# Nanobody designs against a Streptomyces DUF1857 domain-containing protein

Target sequence: MAIIISHSALINDSTTDDQDGISYDALWETLIRKAEYPVDYVAQISECRIVERYPDGFLREAVFFGKDIVRERVTPRRDQWRIDFEVMDDPRFTAVINELDQDPEGRFRYTVSVVLSERSAKRITEVEGLLAETDAGVLETARQTAETLRKVTLDTAAA

Starting nanobody, numbered sequentially rather than by an antibody scheme: QVQLVESGGGLVQAGDSLRLSCAASGLTFSDYNMGWFRQAPGREREFVASIRRSGSTVYGTDSVKGRFAISRDNAKNTMYLQMNSLKPEDTAVYYCAATRGNFFLLDEAYWGQGTQVTVSS

Structure prediction before any mutation:
Amino acid sequence: MAIIISHSALINDSTTDDQDGISYDALWETLIRKAEYPVDYVAQISECRIVERYPDGFLREAVFFGKDIVRERVTPRRDQWRIDFEVMDDPRFTAVINELDQDPEGRFRYTVSVVLSERSAKRITEVEGLLAETDAGVLETARQTAETLRKVTLDTAAA
Amino acid sequence: QVQLVESGGGLVQAGDSLRLSCAASGLTFSDYNMGWFRQAPGREREFVASIRRSGSTVYGTDSVKGRFAISRDNAKNTMYLQMNSLKPEDTAVYYCAATRGNFFLLDEAYWGQGTQVTVSS
């Protein structure tokens, strides 16, 4: 059984932010930098190093939750405005997906998708109420990341 | 060295209120998402409520929503659960939990020893 939890959050208000440095290219640069240097962006990650680079991406090792070394094969797909994180040999997750798109009104939108391992999916269905908590957690991650993308991208444009 | 200590449990009658506390030490409390779980005899542990480091709250089931209120005081390194209109079905051991991440992997959280809440009819 596979469980994928996805949530989106708006990055900008189209009336103010689009004109001052928010674009697909600018947001993509921020998202790539976040993937390569996550310590400055993701509170759960305390250390990160790039172990190996490939023509289509890289392998990173990050310390999550102050104690867990997590290896991720990171594959940016600029033609889709998407970054795939394949989580290697981890009993908790199999993948994380980051995506950028626009809503019908042209506002930029960030989407995070988390693919739970079968072990995690089983546990989340066995503990009453835990799915709702997990879902809310992914939503909070989406909102926090969207705000970070907005702030950092605007700050970079102003420099 | 991380320690979570629950208090405030006890024996009450249906309709009564109780306030549980979870005092935390050995961690930077403001960096943690905090939660309450409960386990009745012979049943699996269930999620009651959480409050994230952001202050956002989640309640596990409709039966506790509107009756229970979770809060945190970062200055005191303490999380609270206000339980109103208690019912016999709320009888359980209540556990405090802390994580920097998500609660769906329960073995990655820090846990307290639990406090008993018993609601008689």

All structures and effects on binding are a model's predictions, presumably reasonable but not measured.

## Design 1: S50R

The binder's S50, in CDR2, only grazes target E133. With arginine here, the modelled interface deteriorates sharply. No reliable binding pose emerges, perhaps because the long side chain crowds binder R52, which already pairs with target E133 and E140.

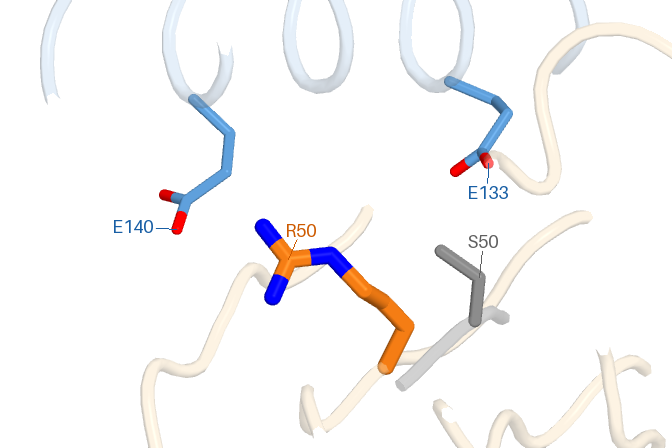
S50R near target E133 and E140, with the old side chain gray, the new one orange and target residues blue. In every panel, a dashed line is a polar contact in that particular model; the text goes by what most predictions agree on, which may be fewer bonds.

## Design 2: D107K

In CDR3, D107 forms a salt bridge with target R119. Reversing its charge is predicted to destabilize the complex. The binder's placement becomes uncertain, plausibly because lysine replaces attraction with repulsion on this arginine-bearing helix.

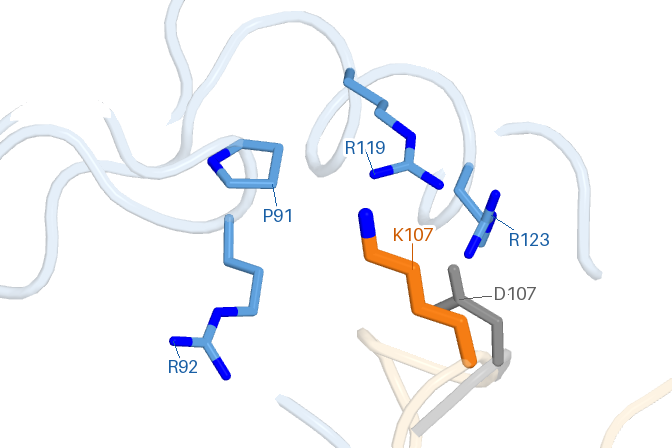
D107K overlaid on the earlier pose, near target R92, R119 and R123.

## Design 3: L106V

L106, also in CDR3, rests against target R123. Shortening it to valine is predicted to destabilize the complex greatly. The model finds no convincing pose; leucine's reach or backbone preference may matter. The starting nanobody remains the current lead.

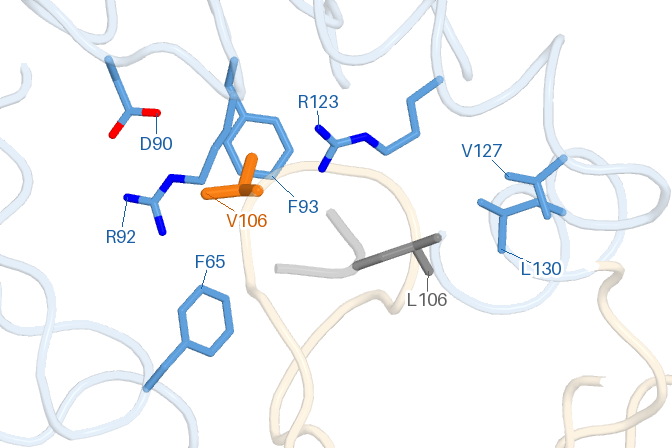
L106V overlaid on the earlier pose, near target F93, R123, V127 and L130.

## Design 4: R100S, N102M, E108D

Within CDR3, R100 lies against target F65, N102 brushes G137, and E108 sits near the like-charged D68. With these edits the modelled interface improves, and all three carry forward in the current lead.

S100 keeps the F65 contact and adds a backbone hydrogen bond to target Q44. M102 nestles among target V114, G137, V138 and T141, while D108 is clear of D68. Nonpolar burial and reduced repulsion could both help, but the edits' contributions cannot be separated.

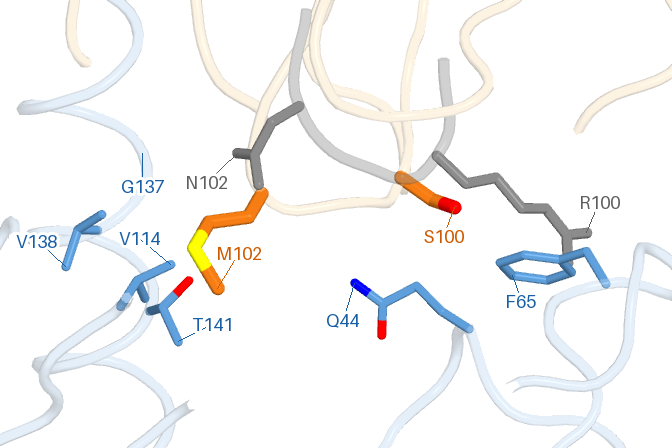
N102M and R100S with target Q44, F65, V114, G137, V138 and T141.

## Design 5: S100L, D107S, D108T

In the current lead, S100 contacts target Q44 and F65, D107 has no stable partner, and D108 skims R92. The modelled interface deteriorates with this combination. L100 keeps serine's contacts, S107 finds none, and T108 meets target F65. These contacts offer little explanation, though losing negative charge near the target's arginines may be costly.

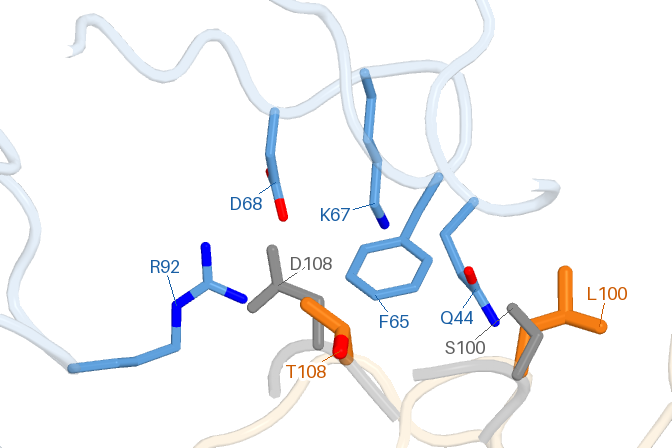
D108T and S100L with target Q44, F65, K67, D68 and R92.

## Design 6: R52K, F103N, L106S

R52 forms salt bridges with target E133 and E140. In CDR3, F103 sits against target F93, T134, G137 and V138, and L106 against R123. Together, the edits are predicted to destabilize the complex severely, leaving no dependable pose. Lysine may bridge the glutamates less well, and the small polar replacements give up hydrophobic surface.

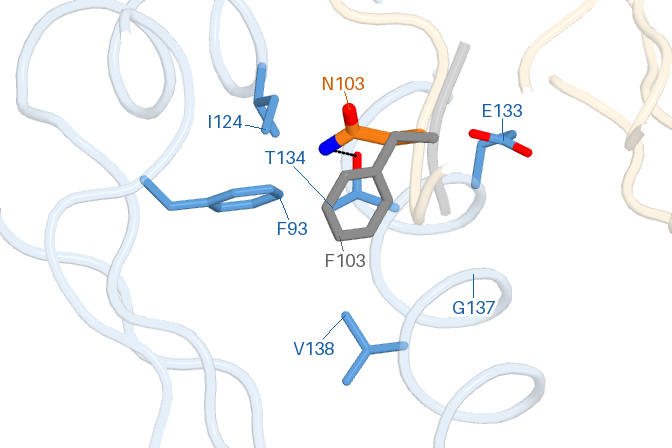
F103N with target F93, T134, G137 and V138.

## Design 7: Y59F

Y59, in CDR2, makes no lasting target contact. Removing its hydroxyl is predicted to stabilize the complex, so Y59F joins the current lead.

F59 itself only brushes target A132. Elsewhere, binder V58 settles against A136 and D107 regains R119, while the like-charge pairing of binder E44 with target E126 disappears, as does S100's hydrogen bond. The benefit is probably indirect.

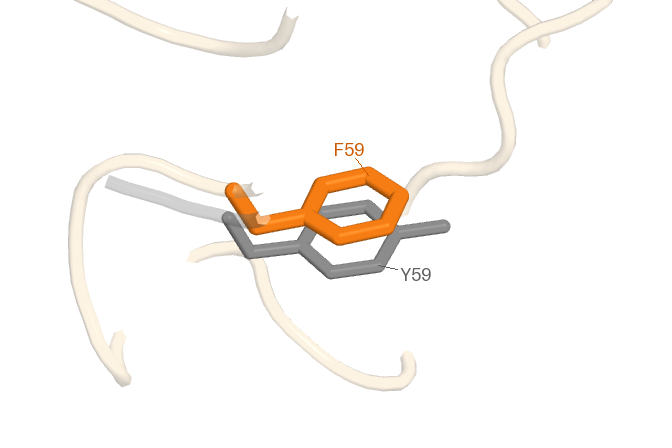
Y59F, with no target residue close enough to be drawn.

## Design 8: R52V, R53K, F103H

R52 holds target E133 and E140, its CDR2 neighbor R53 lightly touches Q44 and F65, and F103 lies against L116, T134 and V138. Here the modelled interface deteriorates drastically, and no pose is trustworthy. Valine cannot form salt bridges, and histidine brings polarity to a largely nonpolar patch; either could contribute.

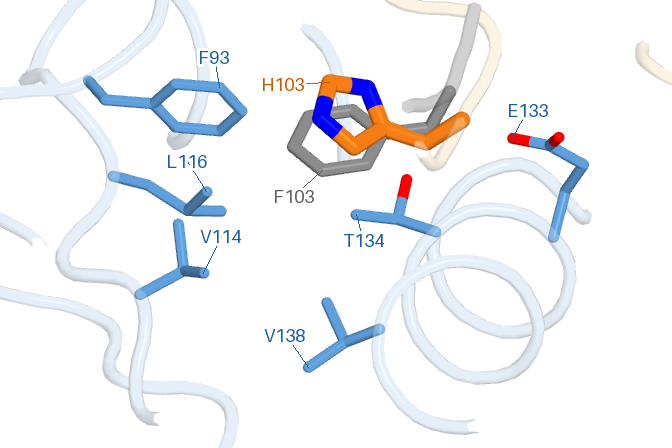
F103H with target F93, L116, T134 and V138.

## Design 9: S56N, S100V, L105I

S56 in CDR2 grazes target E140, S100 contacts F65, and L105 in CDR3 fits against R92, S120 and I124. These edits are predicted to destabilize the complex.

N56 changes little and V100 adds contact with target Q44, but I105 trades R92 and I124 for R123. Binder F37, E46 and V58 also lose contacts, suggesting that the branched replacements may shift how the nanobody sits.

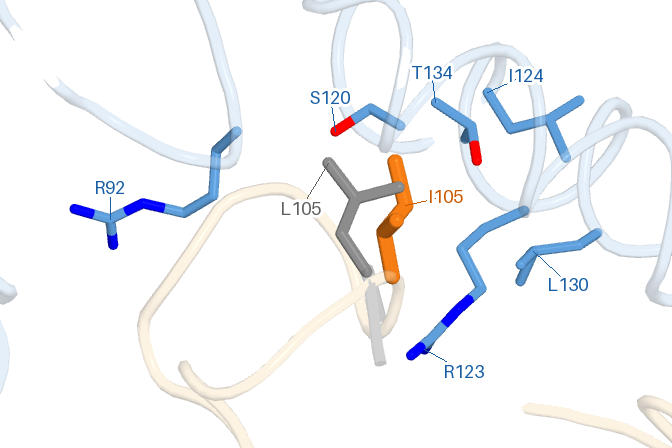
L105I with target R92, S120, R123 and I124.

## Design 10: D31G, S50R, L106I

D31 in CDR1 skims target F65. S50 now hydrogen-bonds to E133, and L106 only brushes R123. Relative to the current lead, the modelled interface deteriorates.

G31 has no steady contact, and I106 lies against target P91 and R92. This time R50 forms salt bridges with E133 and E140, but binder R52 loses E133 and S54 loses its hydrogen bond to E140. As suspected in design 1, the extra arginine seems to compete with existing partners.

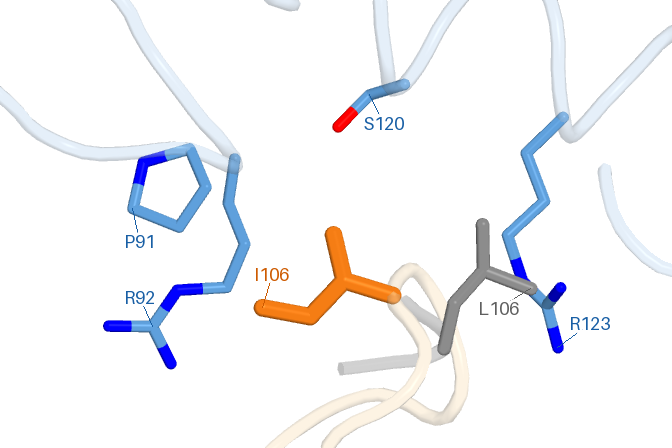
L106I with target P91, R92, S120 and R123.

## Design 11: R52S, V58F, F104I

R52 pairs with target E133 and E140, and V58 covers A132 and A136. F104, in CDR3, rests on E133 and makes a backbone hydrogen bond to it. A large destabilization of the complex is predicted.

S52 scarcely reaches E140, and F58 keeps only A136. I104 moves among target R92, F93, L116, S120 and T134, while binder M102 and F103 lose packing. The new contacts apparently cannot offset the missing salt bridges and rearranged loop.

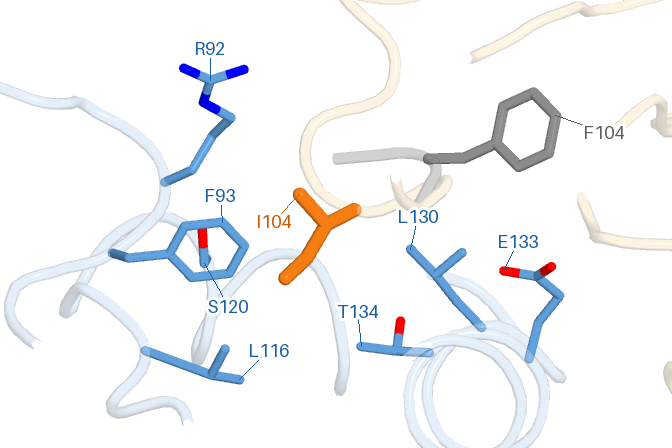
F104I with target R92, F93, L116, S120 and T134.

## Design 12: R53K

R53 has only glancing contact with target Q44 and F65. With lysine alone substituted, the modelled interface deteriorates. K53 still grazes Q44, and binder M102 loses target G137. Such small changes do not clearly explain the result, but charge alone seems insufficient here.

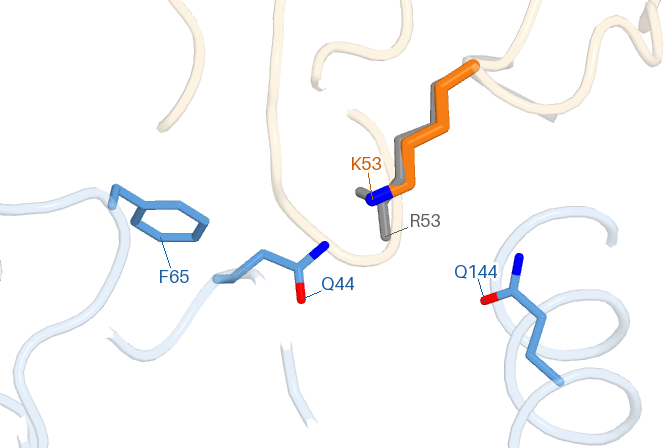
R53K with target Q44, F65 and Q144.

## Design 13: F103R, D107L, Y110E

In CDR3, F103 contacts target L116, T134 and V138, D107 pairs with R119, and Y110 hydrogen-bonds to K67. Replacing all three is predicted to destabilize the complex.

R103 lies against target F93 instead, L107 leans on R123, and E110 hardly reaches K67 despite its complementary charge. The loss of aromatic packing and polar bonds probably outweighs these contacts.

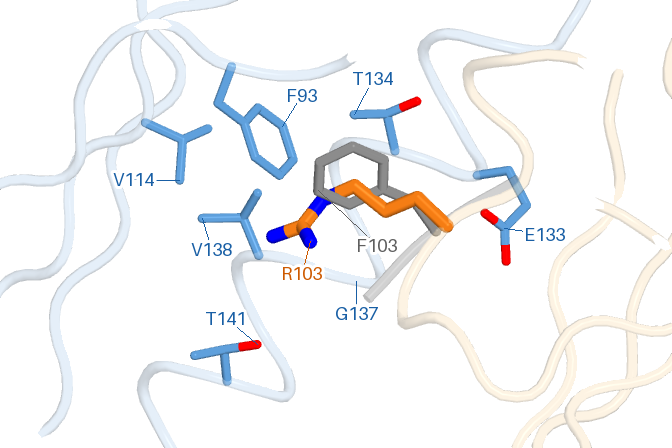
F103R with target F93, V114, T134 and V138.

## Design 14: A109D

A109, late in CDR3, has no consistent target contact. The modelled interface improves with aspartate, and A109D enters the current lead.

D109 forms a salt bridge with target R92, which also gains hydrogen bonds to binder T99 and the F103 backbone. M102 picks up target F93, although F103 loses V138. The added charge probably holds R92 where CDR3 can engage it more fully.

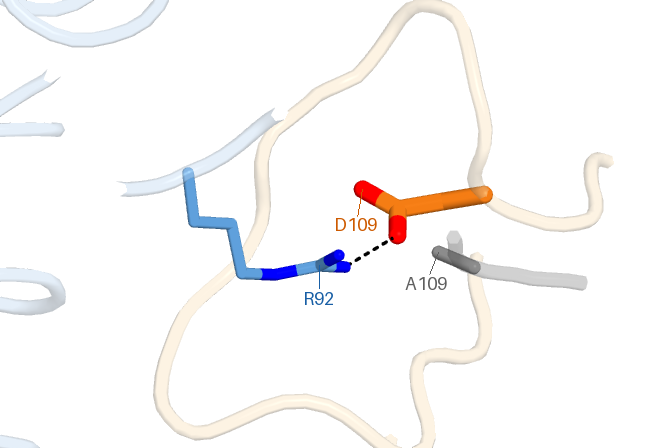
A109D with target R92.

## Design 15: T57P, F59Y, M102L

T57 in CDR2 has no regular partner, F59 grazes target A132, and M102 spans F93, V114, G137, V138 and T141. The modelled interface is about as good after these edits, and the current lead stays.

P57 remains unengaged and Y59 still grazes A132. L102 keeps only target F93 and G137, while binder F103 gains S120. Leucine and the restored tyrosine appear tolerable in this combination, though opposing effects could cancel.

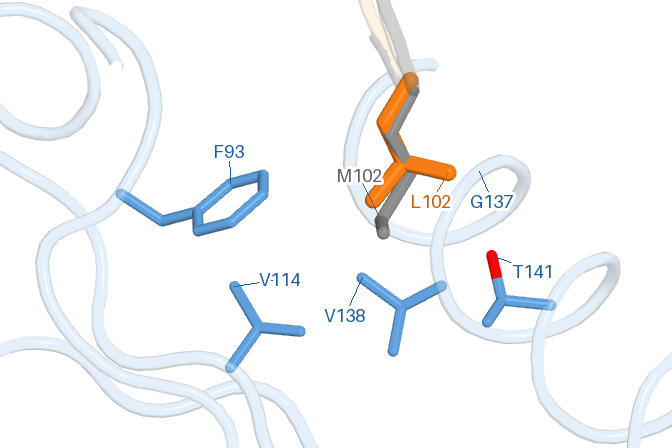
M102L with target F93, V114, G137, V138 and T141.

## What the target wants from a binder

Design 14 is the best overall, carrying Y59F, R100S, N102M, E108D and A109D. Its modelled interface is confidently placed and far better than the starting one.

Final sequence: QVQLVESGGGLVQAGDSLRLSCAASGLTFSDYNMGWFRQAPGREREFVASIRRSGSTVFGTDSVKGRFAISRDNAKNTMYLQMNSLKPEDTAVYYCAATSGMFFLLDDDYWGQGTQVTVSS

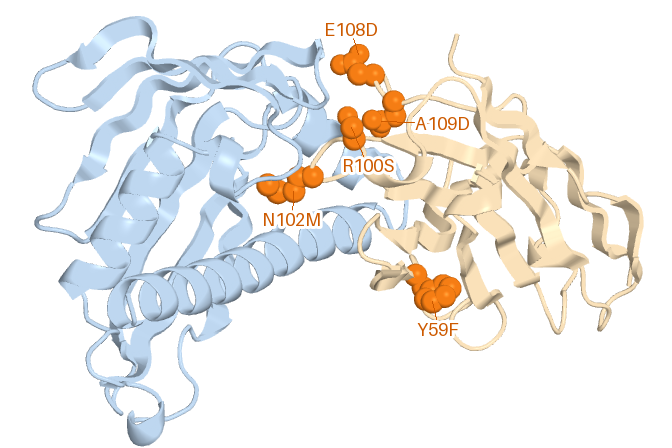
The final complex, with the target pale blue, the binder pale orange and side chains that differ from the start as orange spheres.

The predictions favor matching two oppositely charged regions. The target's acidic helix face, E133 and E140, suits binder R52, supported by S54. Its basic residues suit acidic CDR3 side chains: in the final model, D107 pairs with R123, D108 with R119 and D109 with R92, while Y110 hydrogen-bonds to K67.

Hydrophobic packing completes the fit. The target patch around F93, V114, L116 and V138 favors a flexible nonpolar residue at binder position 102, methionine or possibly leucine, and phenylalanine at 103. F104 rests on target E133, while L105 and L106 meet the helix bearing R119 and R123. Framework F37 and F47 cover target V127 to L130, with F47 bonding backbone to backbone with E128.

The predictions argue against arginine at binder position 50, lysine at 53 or 107, and valine at 106. Replacing R52 or F103, or enlarging S100, also fares poorly, though only alongside other edits. The clearest favorable move is to give a target charge, such as R92, a partner from an unused binder position.